# Tuning a minibinder against a DUF3861 protein

The target was a DUF3861 domain-containing protein: MPGHRFRITVEALNDRKGDPVDKAPLSFEVENHDDILGIVERIKSREDLNFGEDKSAAFAVGLKLFSEVMIENRKHPVFAPLREAFKEFMVGLKKGPQQ

The starting minibinder was: DFEDLLFLIFFFVYVLGFFATDPEYFEYQYYRLMDEIRRFAEENGDEIYEDPEFRRLLREAREEYEEMRRKYNQ

Backbone model:
Amino acid sequence: MPGHRFRITVEALNDRKGDPVDKAPLSFEVENHDDILGIVERIKSREDLNFGEDKSAAFAVGLKLFSEVMIENRKHPVFAPLREAFKEFMVGLKKGPQQ
Amino acid sequence: DFEDLLFLIFFFVYVLGFFATDPEYFEYQYYRLMDEIRRFAEENGDEIYEDPEFRRLLREAREEYEEMRRKYNQ
């Protein structure tokens, strides 16, 4: 099935002194069968996370993009130390608080 | 190998299930996963169906699929 195409753009705005940075942005496209914008809203609605608006978006986008690379390259040795911790993380995230 | 198969099932439940927004695509992924399991058993033997971790993950995958279907029908 065809997926949705998203463009991810990273643009540097200011340096540590607050001065504008004049660098070309990084831009690349991904194909995704899930609505990443809807996923961002779902993360924002999780009161147990409470990361704030921008950090919720960063969390959702970052996790989604990272997980896509991980599954497509799951046997790459770079992921080996993370594999069990990632499982525990995703179980906790999906199930929510168990207090 | 078998550990890889377990990870694919885990990924379906806990990553794909967490991010799922499209029930038709999720159904497609579910049946792809079932087909992968069947092919693994044909090549490596049916004893995988007795493994406790496999049985738990397979049950979770079925439950995740059924939950998505319920949401789609509402």

All structures and outcomes here were computed rather than measured, with each substitution's effect inferred from a predicted interface.

## The first helix and its neighbours

The first design made two substitutions in the binder's first helix, F7K/F19D. F7 had rested against the target's I71, R74, R83 and K87, and F19 against its I39, L63 and K64. According to the prediction, this variant bound far worse than the starting sequence, which remained the template for further changes. No reliable bound arrangement emerged. Trading two rings for charges probably cost nonpolar contact, though the blame could not be divided.

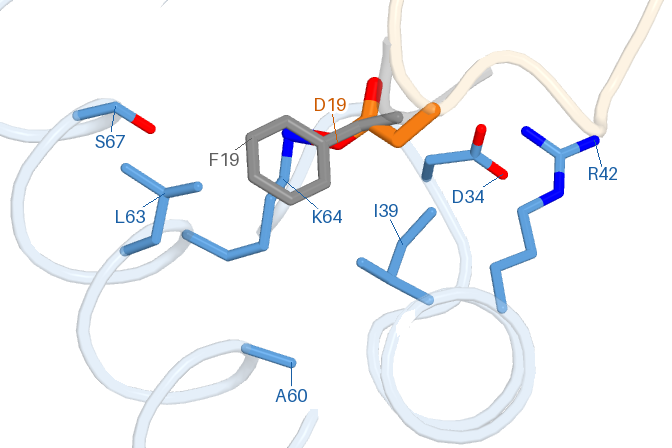
F19D is shown near target I39, L63 and K64, with the old side chain gray, the new one orange and target residues blue. In every panel, a dashed line is a polar contact in that particular model; the text goes by what most predictions agree on, which may be fewer bonds.

F7E/F10H changed F7 together with F10, which had lain against target K87, M90 and V91. The pair had no appreciable effect on predicted binding. E7 formed salt bridges with target R74, R83 and K87, though it also approached the like-charged E84. H10 hydrogen-bonded to the K87 backbone but did not reach M90 or V91. The new polar contacts may have offset the lost packing.

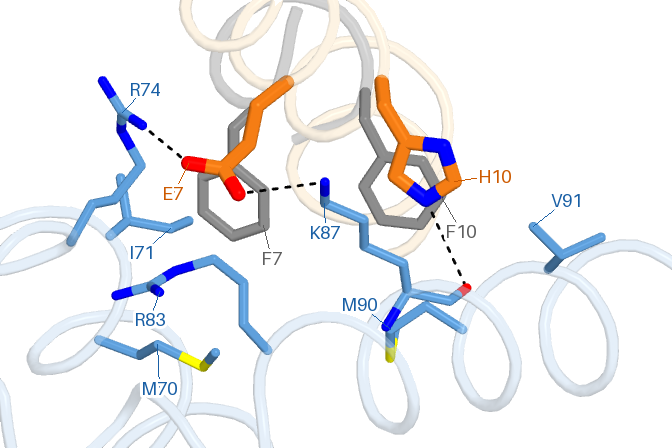
F7E/F10H is shown with target R74, R83, K87, M90 and V91.

E24L replaced a second-helix glutamate that leaned on the target's M1. Binding was expected to be on par with the template's. The leucine only grazed M1, suggesting that this contact contributed little.

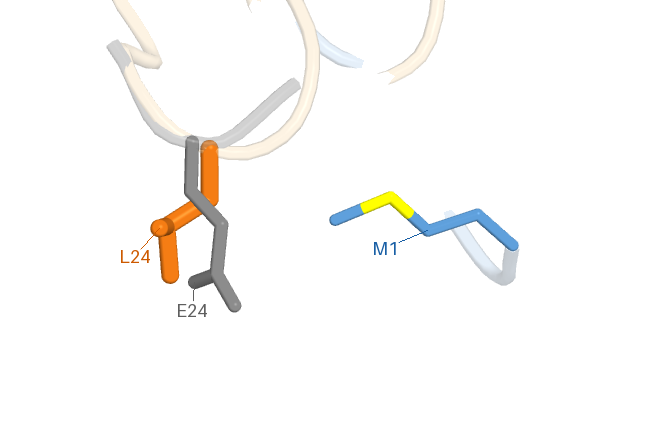
E24L is shown beside target M1.

F18L altered a first-helix ring nestled among target I43, M90, L93 and K94, at a position whose backbone hydrogen-bonded to R42. The prediction had it binding about as well as the template. Leucine kept the backbone bond and the contacts with L93 and K94, which apparently sufficed without I43 and M90.

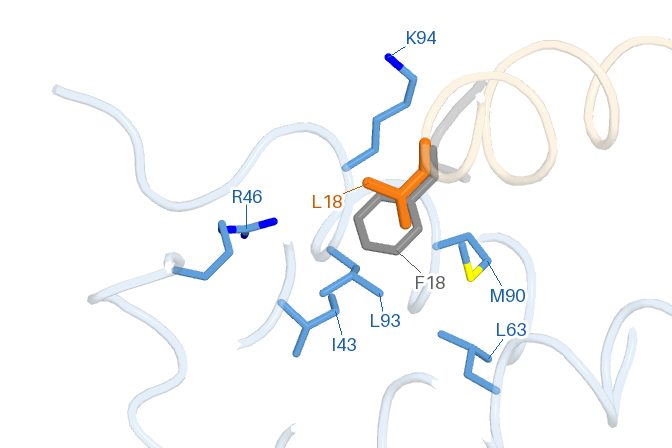
F18L is shown among target I43, M90, L93 and K94.

F10D/A20E changed the ring beside target K87, M90 and V91, along with a loop alanine whose backbone bonded to target R42. The computed effect was unfavorable. E20 made a salt bridge with R42 in place of that bond, D10 touched only K87, and the binder's T21 lost hydrogen bonds to target D34 and D35. Either the missing nonpolar contact or the rearranged loop could have been responsible.

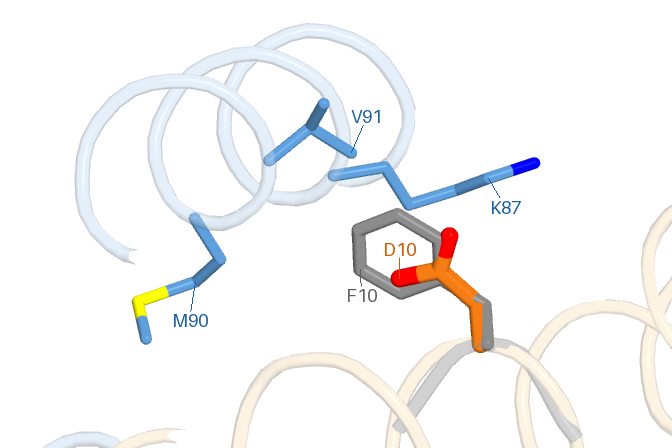
F10D is shown with target K87, M90 and V91.

## The middle and end of the first helix

F11W enlarged a ring that sat against S67 and I71 on a target helix. Binding was expected to be stronger, and this design became the template. Tryptophan kept both contacts and also reached target M70 and F86, while the binder's V15 lost touch with F86. The broader indole probably filled this largely nonpolar site more completely than phenylalanine could.

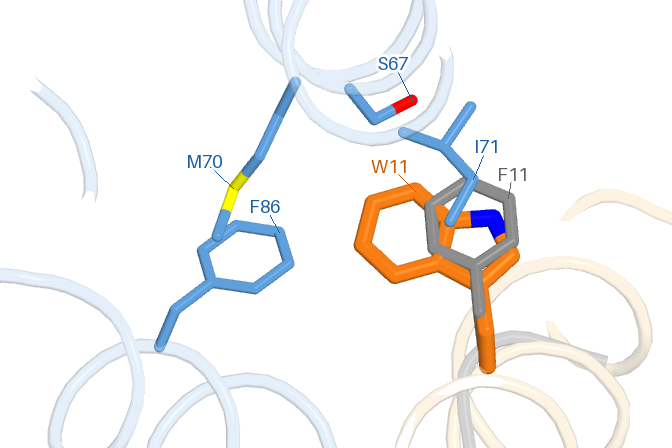
F11W is shown among target S67, M70, I71 and F86.

F19Y added a hydroxyl to the ring that touched target I39, L63 and K64. The variant was predicted to bind much like the new template. Tyrosine hydrogen-bonded to target S67 and the backbones of L63 and K64, and its own backbone bonded to R42. Polar groups must shed water to make such bonds, which may explain why they brought no net gain.

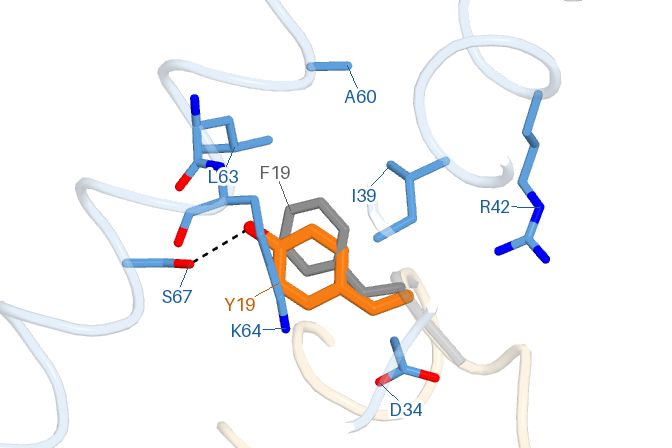
F19Y is shown with target I39, R42, L63, K64 and S67.

F18V put a short, branched side chain where phenylalanine had met target I43, M90, L93 and K94. The substitution was modelled as unfavorable. Valine retained M90, K94 and the backbone bond to R42, but missed I43 and L93. Since the tolerated leucine had kept L93, reaching that residue may have mattered, as may valine's poorer fit to a helix.

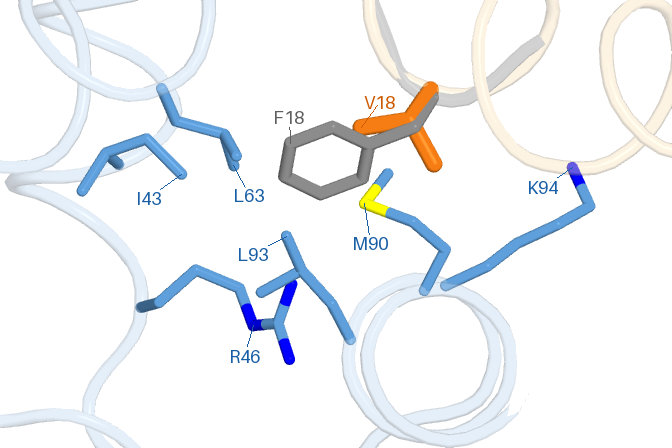
F18V is shown among target I43, M90, L93 and K94.

## The fourth helix

E53R reversed the charge of a fourth-helix residue that only brushed target K87. Expected binding was level with the template's. The arginine found no lasting partner on the target, consistent with a position at the margin of the interface.

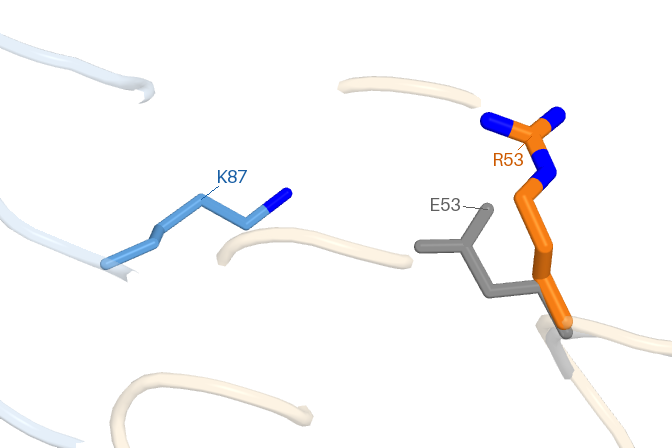
E53R is shown with target K87.

E64K reversed another charge on that helix, where the glutamate had formed a salt bridge with target K94. According to the prediction, it bound worse than the template. K64 of the binder made no stable target contact, its F18 lost touch with K94, and its Y14 with target K95. The glutamate may have both attracted K94 and positioned it against the first helix.

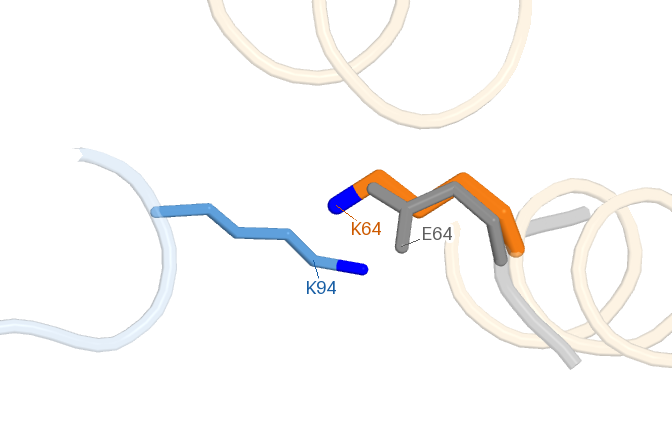
E64K is shown with target K94.

## The aromatic face and its margins

W11F/E36Y shrank the ring touching target S67, M70, I71 and F86, and replaced a second-helix glutamate that had no persistent target contact. The combination was computed to be unfavorable. F11 reached only S67 and I71, and Y36 stayed clear of the target. Because F11W alone had helped, undoing it was the likely cause.

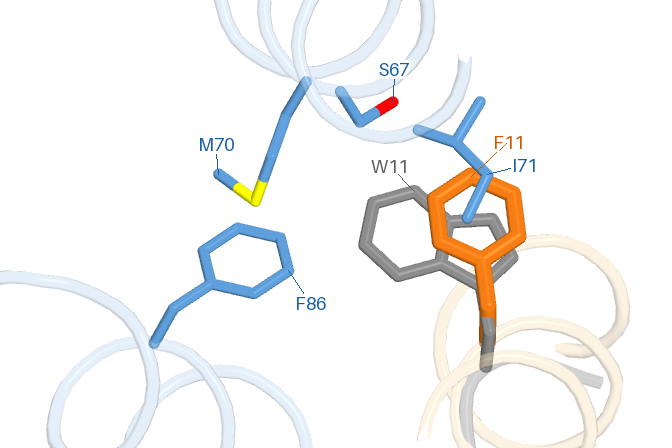
W11F is shown among target S67, M70, I71 and F86.

F10I/F18L exchanged two rings for aliphatic side chains. F10 had covered target K87, M90 and V91, while F18 had met I43, M90, L93 and K94. Binding was expected to be far weaker than the template's. I10 kept only K87, and L18 gave up I43 and M90. F18L alone had been tolerated on the earlier template, so the cause may have been F10I itself or both positions leaving M90 at once.

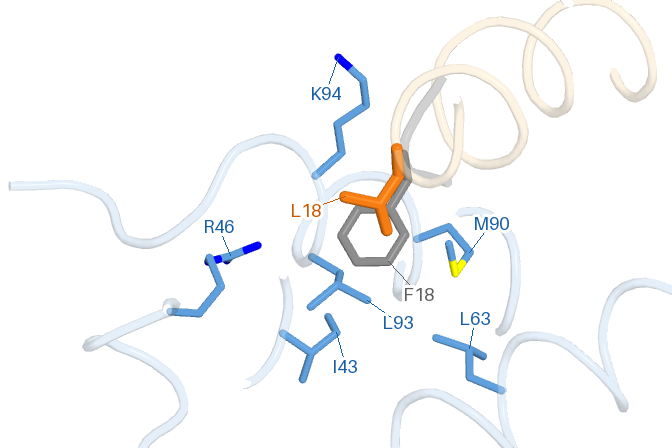
F18L is shown with target I43, M90, L93 and K94.

F7Q placed a neutral amide where the ring had lain along the target's basic cluster of R74, R83 and K87. The prediction had it binding far worse than the template. Glutamine merely skimmed R83, and the binder's D4 and F10 lost packing against target R74 and M90, respectively. A ring can lie along arginine and lysine side chains, and glutamate, as in F7E/F10H, can pair with their charges. Glutamine presumably did neither well.

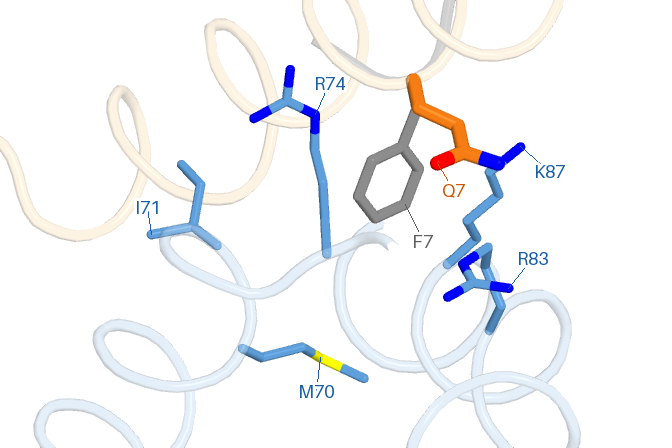
F7Q is shown with target I71, R74, R83 and K87.

E53Y put a ring at the fourth-helix position that grazed target K87. It made essentially no difference to computed binding. Tyrosine likewise made only glancing contact with K87, so this position was probably too remote for its chemistry to count.

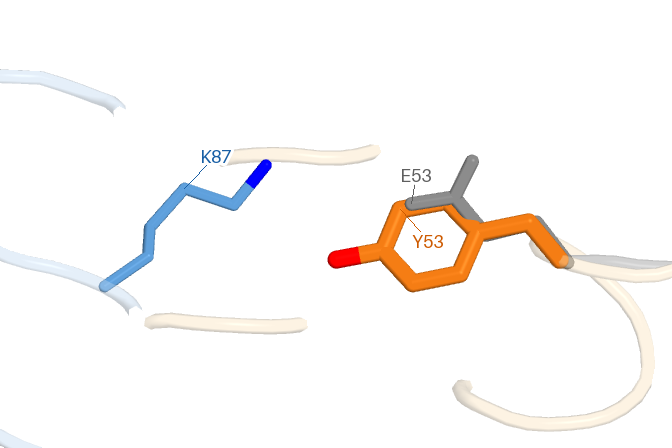
E53Y is shown with target K87.

## The loop and its flanking helices

F19D, this time alone, removed the ring just before the loop that had contacted target I39, L63 and K64. Expected binding was weaker than the template's. Aspartate formed a salt bridge with K64 and still touched I39, but it lost L63 and sat near the target's negatively charged D34. The salt bridge apparently could not repay that repulsion and the missing ring.

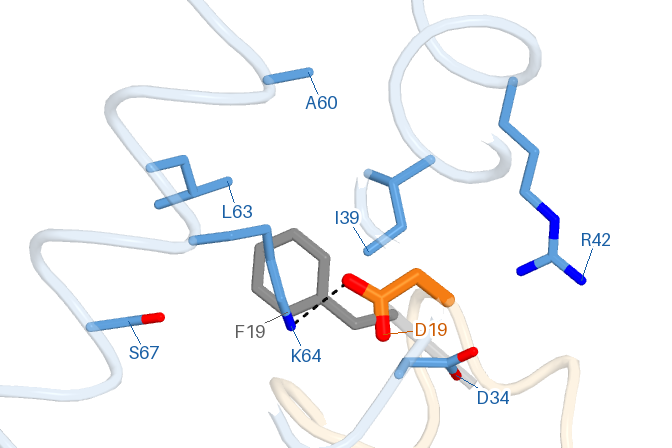
F19D is shown among target D34, I39, L63 and K64.

L16R/A20Y changed a first-helix leucine with no regular target partner and the loop alanine whose backbone bonded to target R42. The variant was predicted to bind better, and both substitutions joined W11 in the template. R16 only brushed target I71, and Y20 kept the same backbone bond. Nearby, the binder's F19 gained a backbone bond to R42, while its T21 settled against target D35 and lost a hydrogen bond to D34. A subtle shift of the loop may have helped, but the new side chains' contacts did not explain the gain, and neither could be credited alone.

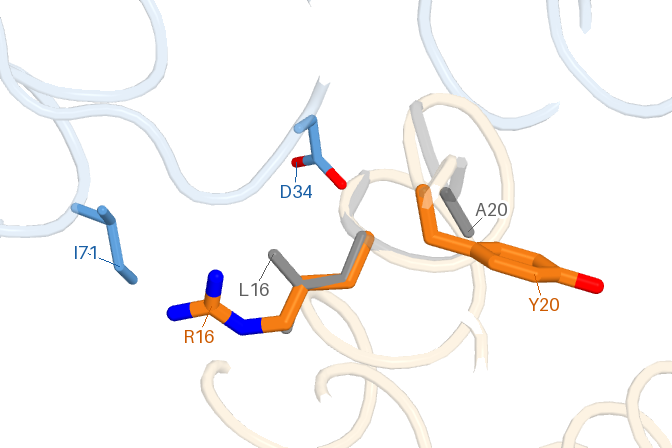
L16R/A20Y is shown with target D34 and I71.

W11L set a leucine in place of the indole that spanned target S67, M70, I71 and F86. The modelled effect was strongly unfavorable. Leucine touched I71 and R74 but left the other three. Being hydrophobic was evidently not enough here, and the site seemed to need a large, flat ring.

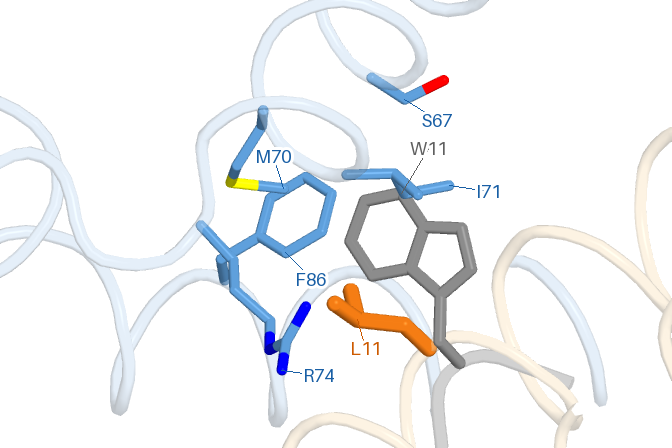
W11L is shown among target S67, M70, I71, R74 and F86.

R16H replaced the arginine that lightly touched target I71. Binding was expected to match the template's, and R16 was retained. Histidine made no sustained target contact, which suggested that the gain from L16R/A20Y did not require arginine specifically.

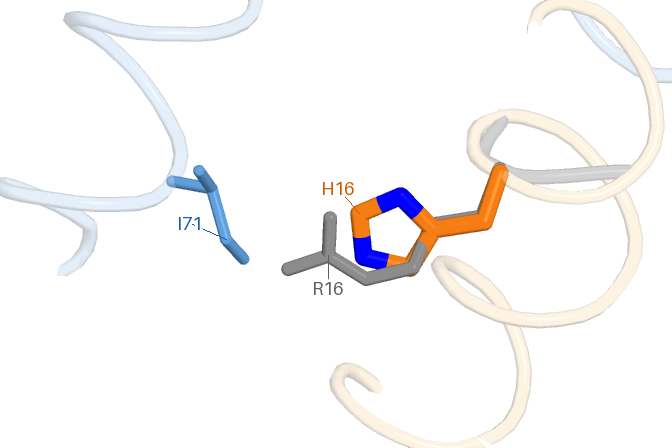
R16H is shown with target I71.

W11F/Y25F reduced the ring against target S67, M70, I71 and F86, and removed the hydroxyl from a second-helix tyrosine resting on target M1 and H33. According to the prediction, it bound worse than the template. F11 again lost M70 and F86, F25 kept only H33, and the binder's R16 came near the like-charged target K64. Losing tryptophan was probably enough to account for this, although Y25F was never isolated.

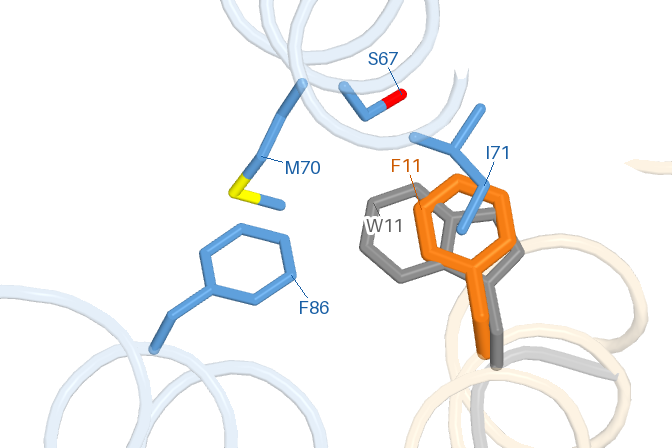
W11F is shown with target S67, M70, I71 and F86.

## What the target wants from a binder

The best design carried F11W/L16R/A20Y. It had a confidently modelled interface and was predicted to bind far better than the starting minibinder.

Its sequence was: DFEDLLFLIFWFVYVRGFFYTDPEYFEYQYYRLMDEIRRFAEENGDEIYEDPEFRRLLREAREEYEEMRRKYNQ

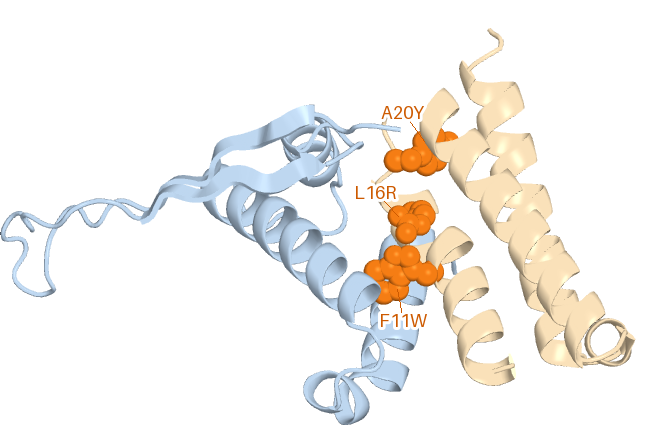
The whole complex is shown with the target pale blue, the binder pale orange and the side chains of F11W/L16R/A20Y as orange spheres.

The predictions favored a helix that presented a row of aromatic side chains, at binder positions 7, 10, 11, 14, 18 and 19, to the target's helices. The clearest preference was for tryptophan at 11, which reached target M70 and F86 where phenylalanine and leucine fell short. Position 18 accepted phenylalanine or, with F10 present, leucine, both long enough to touch target L93. Position 19 accepted phenylalanine or tyrosine. Phenylalanine was the safest choice at 7 and 10, although glutamate and histidine together matched it on the starting sequence.

Around that core, the predictions favored an acid at binder position 64 to pair with target K94. The best model also kept a salt bridge from binder D4 to target R74, never varied, and backbone hydrogen bonds from binder positions 18 to 21 to target R42 and D34. In the binder, Y20 was favored in combination with arginine or histidine at 16, while positions 24 and 53 were indifferent to the substitutions tried.

The predictions argued against smaller side chains at 11, valine at 18, aspartate at 19, glutamine at 7, lysine at 64, and removing the rings at 10 and 18 together. New hydrogen bonds and salt bridges did not reliably improve predicted binding, and designs that gained them at the cost of an aromatic ring at best broke even.